Client: The target is L-rhamnose mutarotase from Actinomycetota: MERMCFKFEIHSGTEEVYERAHNEIWPEFAEAILEVGYRNYSLFRRGTEIICYCECIPDIATAQTKMKENYSHLVERWNKEMEPLITKMTDNEGNLFTYDLIWHLNVDAEKL

The starting nanobody, numbered sequentially like the target, is: QVQLVESGGGLVQAGDSLRLSCAASGRTDSINSMGWFRQAPGKERERVASIVTFMDYPDYADSVKGRFTISRDNAKRTLYLQMNTLKPEDTAVYYCAAQDYGGNWYWGQGTQVTVSS

The two are predicted to dock like this:
């Protein structure tokens, strides 16, 4: 399992629309997200800044590949809904604003 | 270790369309972002369009929004740039680039696009 964390920005004034779009996520898209291996997919907001956290089973590359190969039509539709809301996903050089995982408490009770 | 090879450049007239292709090989399963950059003579290299592999989310420079479309074909390991309504100011060498999860960038050798008025 791998963990992913990154941030991006939404347009000022779109905060409620952005949140509603996720609260009303298409059931088939939610099912696709889970089927390809995303777990605990979470969005946090402060002002116009969004932090995305998720867990990928077995790993990030596998989940992203399955999503692209099996559900690209859903991804394209979702991205069109997001385009008017998101200001940018990356810096000027195309880098995601990622966060390194520096610490994780392992909750395997058999080892504590 | 990602290798990138561009194709599809050429000489066209203003208003024409071109489609650039970038064939990717090597460790492509570790790629975080891909994009097209361009450099005109005497100018700095600029990002034209990029796509993050997370949800294939695209981003465009303002100068090309509505005219250019970036896309990927994962089965062919190919990145595309569809360039419509070309203008003389789009004349440049176009580079394909990819970024891995470690933040390293890999670059193609470039393909020339020339748009005559």
């Amino acid at each position: 399992m791998e963990r992913m964390c990154f941030k991006f920005e939404i347009h000022s004034g779109t905060e409620e629309v952005y949140e509603r779009a996720h609260n009303e996520i298409w059931p088939e898209f939610a099912e696709a997200i889970l089927e390809v291996g995303y777990r605990n997919y979470s969005l946090f907001r402060r002002g116009t800044e969004i932090i995305c956290y998720c867990e990928c089973i077995p790993d990030i590359a596998t989940a992203q590949t399955k999503m692209k190969e099996n559900y690209s039509h859903l991804v394209e539709r979702w991205n069109k809904e997001m385009e008017p809301l998101i200001t940018k996903m990356t810096d000027n050089e195309g880098n995601l604003f990622t966060y390194d995982l520096i610490w994780h408490l392992n909750v395997d009770a058999e080892k504590l | 270790q990602v290798q990138l090879v561009e194709s599809g450049g050429g000489l066209v007239q203003a208003g024409d369309s071109l489609r650039l292709s970038c064939a990717a090989s090597g460790r492509t399963d570790s790629i975080n972002s891909m994009g097209w950059f361009r450099q005109a003579p005497g100018k700095e290299r600029e990002r034209v369009a990029s796509i993050v592999t997370f949800m294939d989310y695209p981003d465009y420079a303002d100068s090309v929004k509505g005219r250019f479309t970036i896309s990927r074909d994962n089965a062919k390991r190919t990145l595309y740039l569809q360039m419509n309504t070309l203008k003389p100011e789009d004349t440049a060498v176009y580079y394909c680039a990819a970024q891995d999860y470690g933040g390293n960038w890999y670059w193609g050798q470039g393909t020339q696009v020339t748009v005559s008025s």

Consultant: Every structure and effect on binding here is a computed estimate, presumably reasonable but never measured.

Client: What happens with F to W at position 54, in the binder's CDR2?

Consultant: That variant ranks far worse. F54 nestles against the target's M4, F6, Y38 and Y41, a largely aromatic patch. Tryptophan yields no reliable pose, perhaps because its double ring is too large for the space.

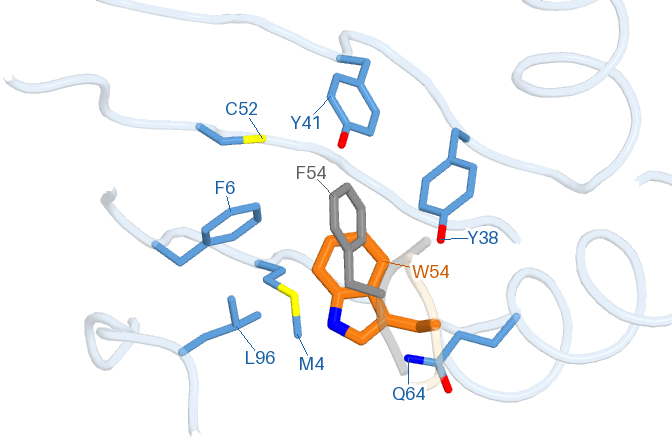
F to W at position 54, with the old side chain gray, the new one orange, and target residues including M4, F6, Y38 and Y41 blue. Dashes in these pictures mark polar contacts in a single prediction; only those that persist from model to model count as bonds in the text.

Client: And D to F at position 56, in the same loop?

Consultant: Predicted binding is sharply reduced. D56 lies against the target's K68 and forms a salt bridge with it. Phenylalanine offers that lysine a bulky, uncharged ring instead, a plausible mismatch, though the complex is too uncertain to show new contacts.

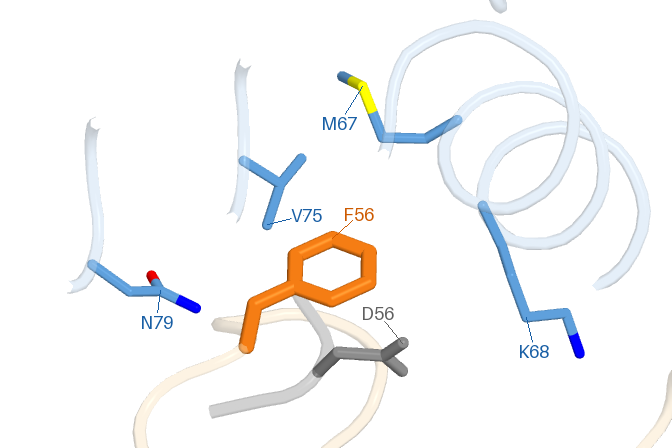
D to F at position 56, with target M67, K68, V75 and N79.

Client: What about T to V at position 53, also in CDR2?

Consultant: The swap is predicted to be harmful. T53 hydrogen bonds to the target's Q64. Valine has nearly the same shape but no hydroxyl, which suggests that polarity matters here, although the variant cannot be placed with confidence.

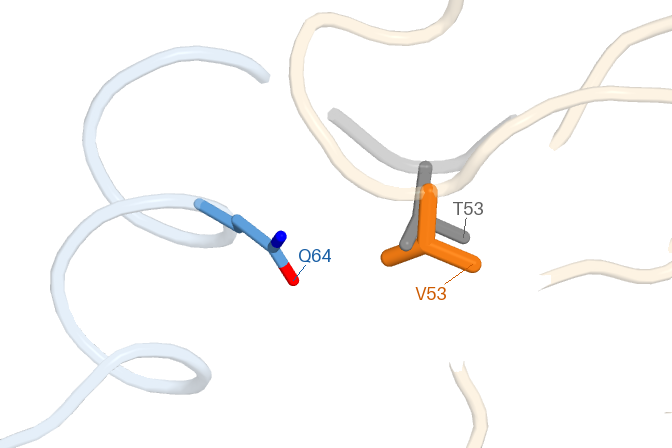
T to V at position 53, with target Q64.

Client: How does S to Y at position 50, in CDR2, fare?

Consultant: It ranks much worse. S50 only grazes the target's T90 and G94, and tyrosine leaves the binding arrangement unresolved. A light contact need not mean there is room for a large ring.

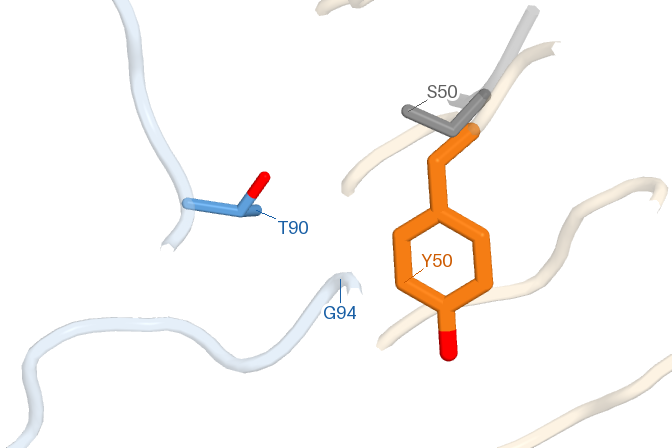
S to Y at position 50, with target T90 and G94.

Client: What does D to N at position 56 do?

Consultant: It is predicted to be very harmful. Asparagine keeps roughly the shape of aspartate but lacks the charge for a salt bridge to target K68, and no dependable pose emerges. Both neutral replacements fare badly, so the negative charge probably matters, at least in the starting design.

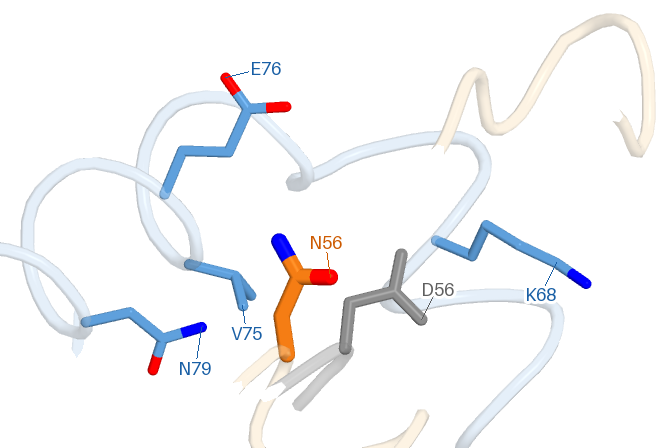
D to N at position 56, with target K68, V75, E76 and N79.

Client: And T to D at position 53?

Consultant: Predicted binding is improved, and this variant becomes the baseline. Where threonine hydrogen bonds to target Q64, aspartate rests against Q64 and forms a salt bridge with target K68, which seems to suit this polar stretch of helix.

Elsewhere, binder R47 gains a hydrogen bond to the backbone of target D91, and binder V52 reaches target T90. There are losses too: the binder's D56 gives up its salt bridge to target K68, its S33 a hydrogen bond to target G94, and its F54 contact with target Y38.

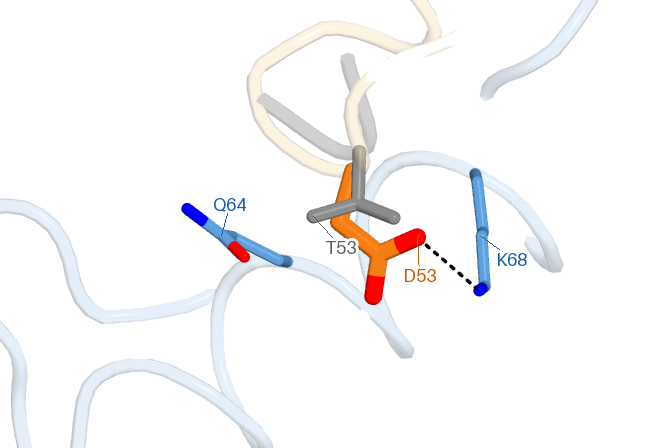
T to D at position 53, with target Q64 and K68.

Client: What comes of Y to L at position 57, in CDR2?

Consultant: It ranks far worse than the new baseline. Y57 spans the target's N79, I86 and M89, whereas leucine reaches only M89. Neighboring binder residues pick up contacts, but binder R47 loses its hydrogen bond to target T90, and binder V52 its packing there. A hydrophobic side chain alone is apparently not enough.

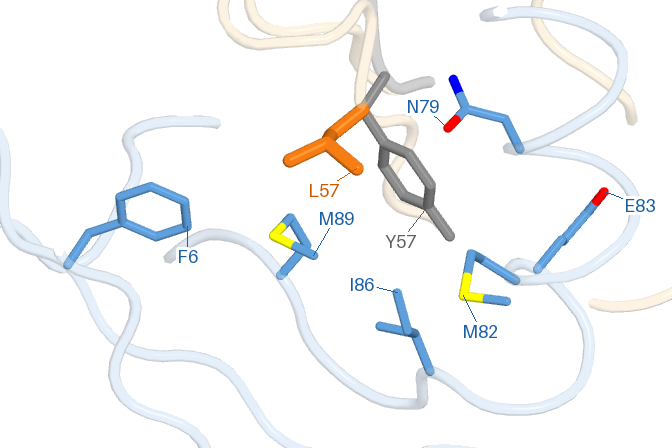
Y to L at position 57, with target residues including N79, I86 and M89.

Client: And Y to K at position 57?

Consultant: Predicted binding is greatly reduced. Lysine trades the tyrosine's contacts for packing and a salt bridge with target E83. The whole binder shifts, bringing its CDR1 against target A61 and L96 while its R47 loses contact with target D91 and N92. The new charge pair seems poor compensation for the original fit.

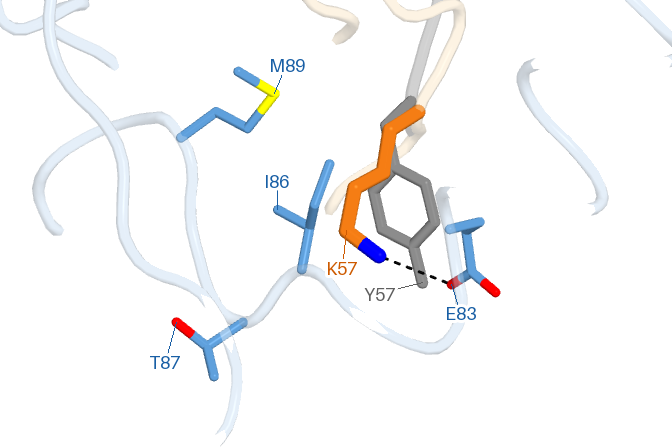
Y to K at position 57, with the old binder laid onto the new pose beside target E83, I86, T87 and M89.

Client: How about S to F at position 50?

Consultant: This swap is predicted to be strongly harmful. Serine's slight touch on target T90 and G94 gives way to a complex with no trustworthy pose. Rings with and without a hydroxyl fare alike, pointing to bulk as the likely problem.

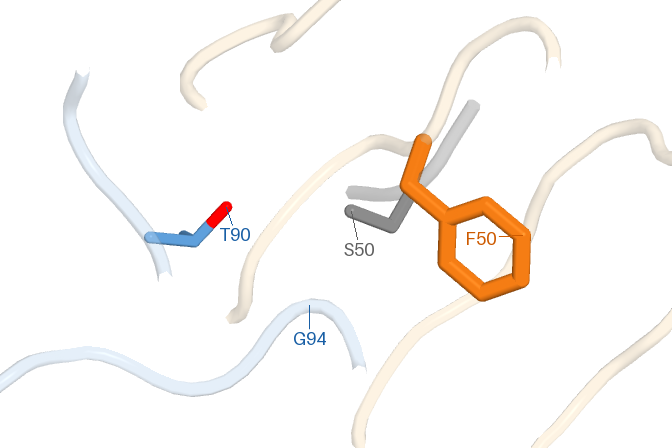
S to F at position 50, with target T90 and G94.

Client: What happens with V to I at position 52, in CDR2?

Consultant: The variant ranks worse. Isoleucine keeps valine's contacts with target T90 and L96 and adds target M89, while binder R47 gains contact with target G94. These contacts do not explain the decline.

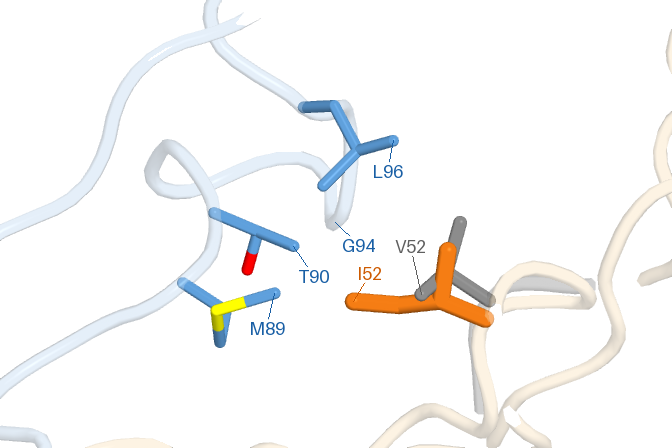
V to I at position 52, with target M89, T90, G94 and L96.

Client: And D to E at position 59, further along CDR2?

Consultant: That is predicted to be helpful, so E59 joins D53 in the baseline. Aspartate already hydrogen bonds to the side chain and backbone of target T90. Glutamate retains those bonds, adds one to the backbone of target M89, and lies along the target's K88, M89 and T90. Its extra methylene probably provides the reach to follow this loop. Binder R47 also gains contact with target G94, and binder F54 with target L96.

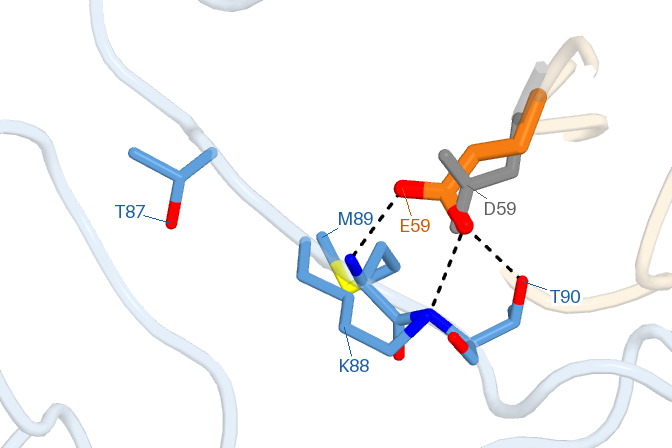
D to E at position 59, with target T87, K88, M89 and T90.

Client: What does F to L at position 54 do?

Consultant: It reduces predicted binding severely. In this baseline, F54 sits against the target's M4, F6, Y41 and L96, while the leucine variant has no credible placement. Given the tryptophan result, the patch appears to favor the particular size and flat shape of a phenyl ring.

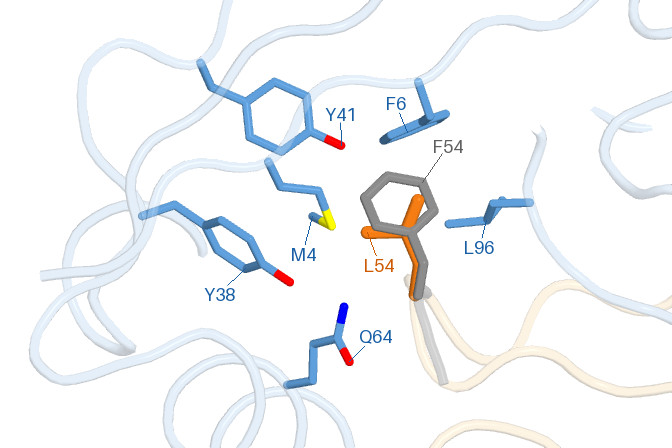
F to L at position 54, with target residues including M4, F6, Y41 and L96.

Client: How does Y to P at position 57 compare?

Consultant: It ranks far worse. Tyrosine covers target N79, I86 and M89, but the proline variant's contacts cannot be assigned reliably. Proline removes the aromatic ring and constrains the backbone, and either could unsettle the loop.

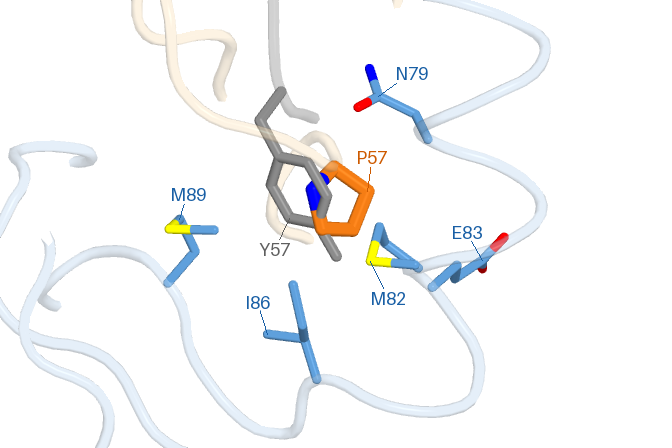
Y to P at position 57, with the variant laid onto the earlier design's pose beside target N79, M82, E83, I86 and M89.

Client: What about D to N at position 53?

Consultant: This variant ranks better, and the baseline now carries N53 with E59. Aspartate's salt bridge to target K68 becomes a hydrogen bond, and asparagine fits against both that lysine and target Q64. Binder Y57 loses contact with target I86, and binder N74 with target K68. Taking threonine, valine, aspartate and asparagine together, the position seems to favor a polar group that engages the lysine, without needing a charge.

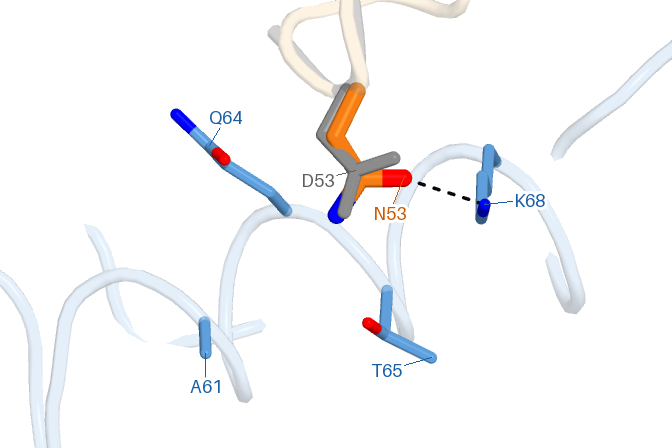
D to N at position 53, with target A61, Q64, T65 and K68.

Client: And Y to F at position 57?

Consultant: Predicted binding is much reduced. Tyrosine now touches target N79 and M89, and phenylalanine keeps both while adding target M82, E83 and I86. Nearby CDR2 residues gain contacts too, but the binder's S33 loses a hydrogen bond to target N95, its R47 contact with target N92, and its M55 contact with target W78.

These mixed changes give no clear explanation. Every replacement here removes tyrosine's hydroxyl, so that group may matter, although it shows no hydrogen bond to the target.

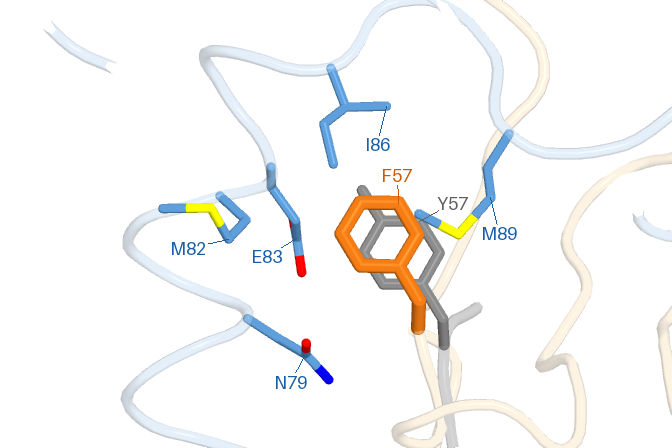
Y to F at position 57, with target N79, M82, E83, I86 and M89.

Client: What comes of N to R at position 32, in CDR1?

Consultant: Predicted binding is essentially unchanged, and the baseline keeps N32. Asparagine skims target Q64 and N95, and arginine only brushes N95. Binder M55 gains contact with target M67, and binder Y57 with target I86, to no clear benefit. The swap is probably harmless because it sits at the edge of the interface.

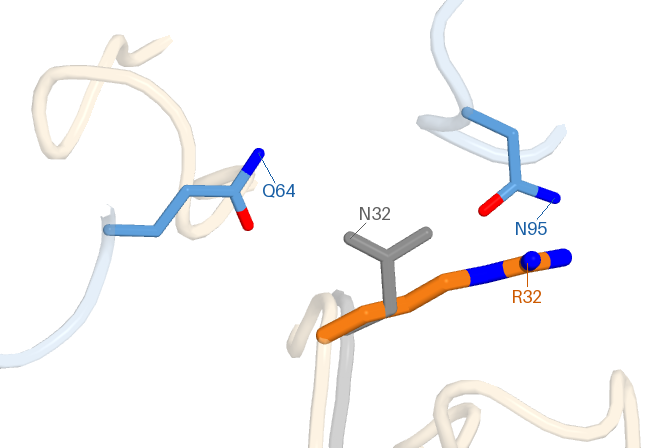
N to R at position 32, with target Q64 and N95.

Client: Which design ranks best overall?

Consultant: The one that differs from the start by T to N at position 53, reached through aspartate, and D to E at position 59. It ranks far better than the starting nanobody, and its interface is predicted with confidence.

Its sequence is: QVQLVESGGGLVQAGDSLRLSCAASGRTDSINSMGWFRQAPGKERERVASIVNFMDYPEYADSVKGRFTISRDNAKRTLYLQMNTLKPEDTAVYYCAAQDYGGNWYWGQGTQVTVSS

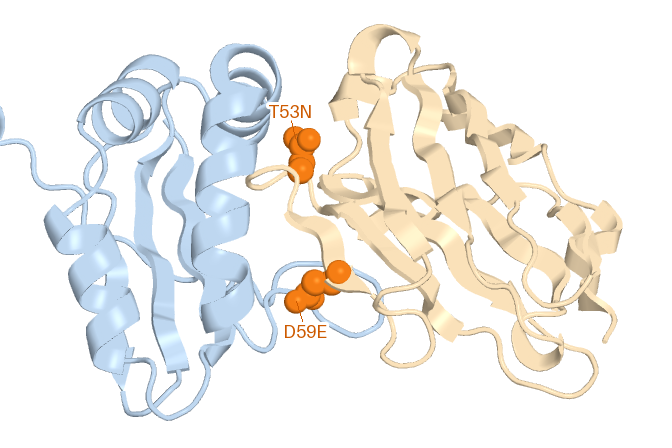
The whole final complex, with the target pale blue, the binder pale orange, and the changed side chains at positions 53 and 59 as orange spheres.

Client: So what does this target want from a binder?

Consultant: The predictions favor an interface carried by CDR2, with closely fitted hydrophobic and aromatic side chains. That means binder F54 against target M4, F6, Y41 and L96, binder V52 against target T90 and L96, and binder Y57 against target N79 and M89. Binder M55 meets target F29, V75 and W78, though no variant tests it.

Among the binder's polar residues, they favor N53 for hydrogen bonding to target K68, and the long, acidic E59 for reaching the backbone of target M89 and T90. Binder D56 seems worth keeping, although its replacements are compared only in the starting design, where it still holds the salt bridge. The binder's S33, F37, R47, Q99, Y101 and W105 add supporting contacts whose importance is untested.

The predictions disfavor aromatic bulk at binder position 50, isoleucine at 52, nonpolar valine at 53, and every replacement tried at 54, 56 and 57. Extra contacts or a new salt bridge do not by themselves mean better predicted binding, so each swap is best judged across the whole interface.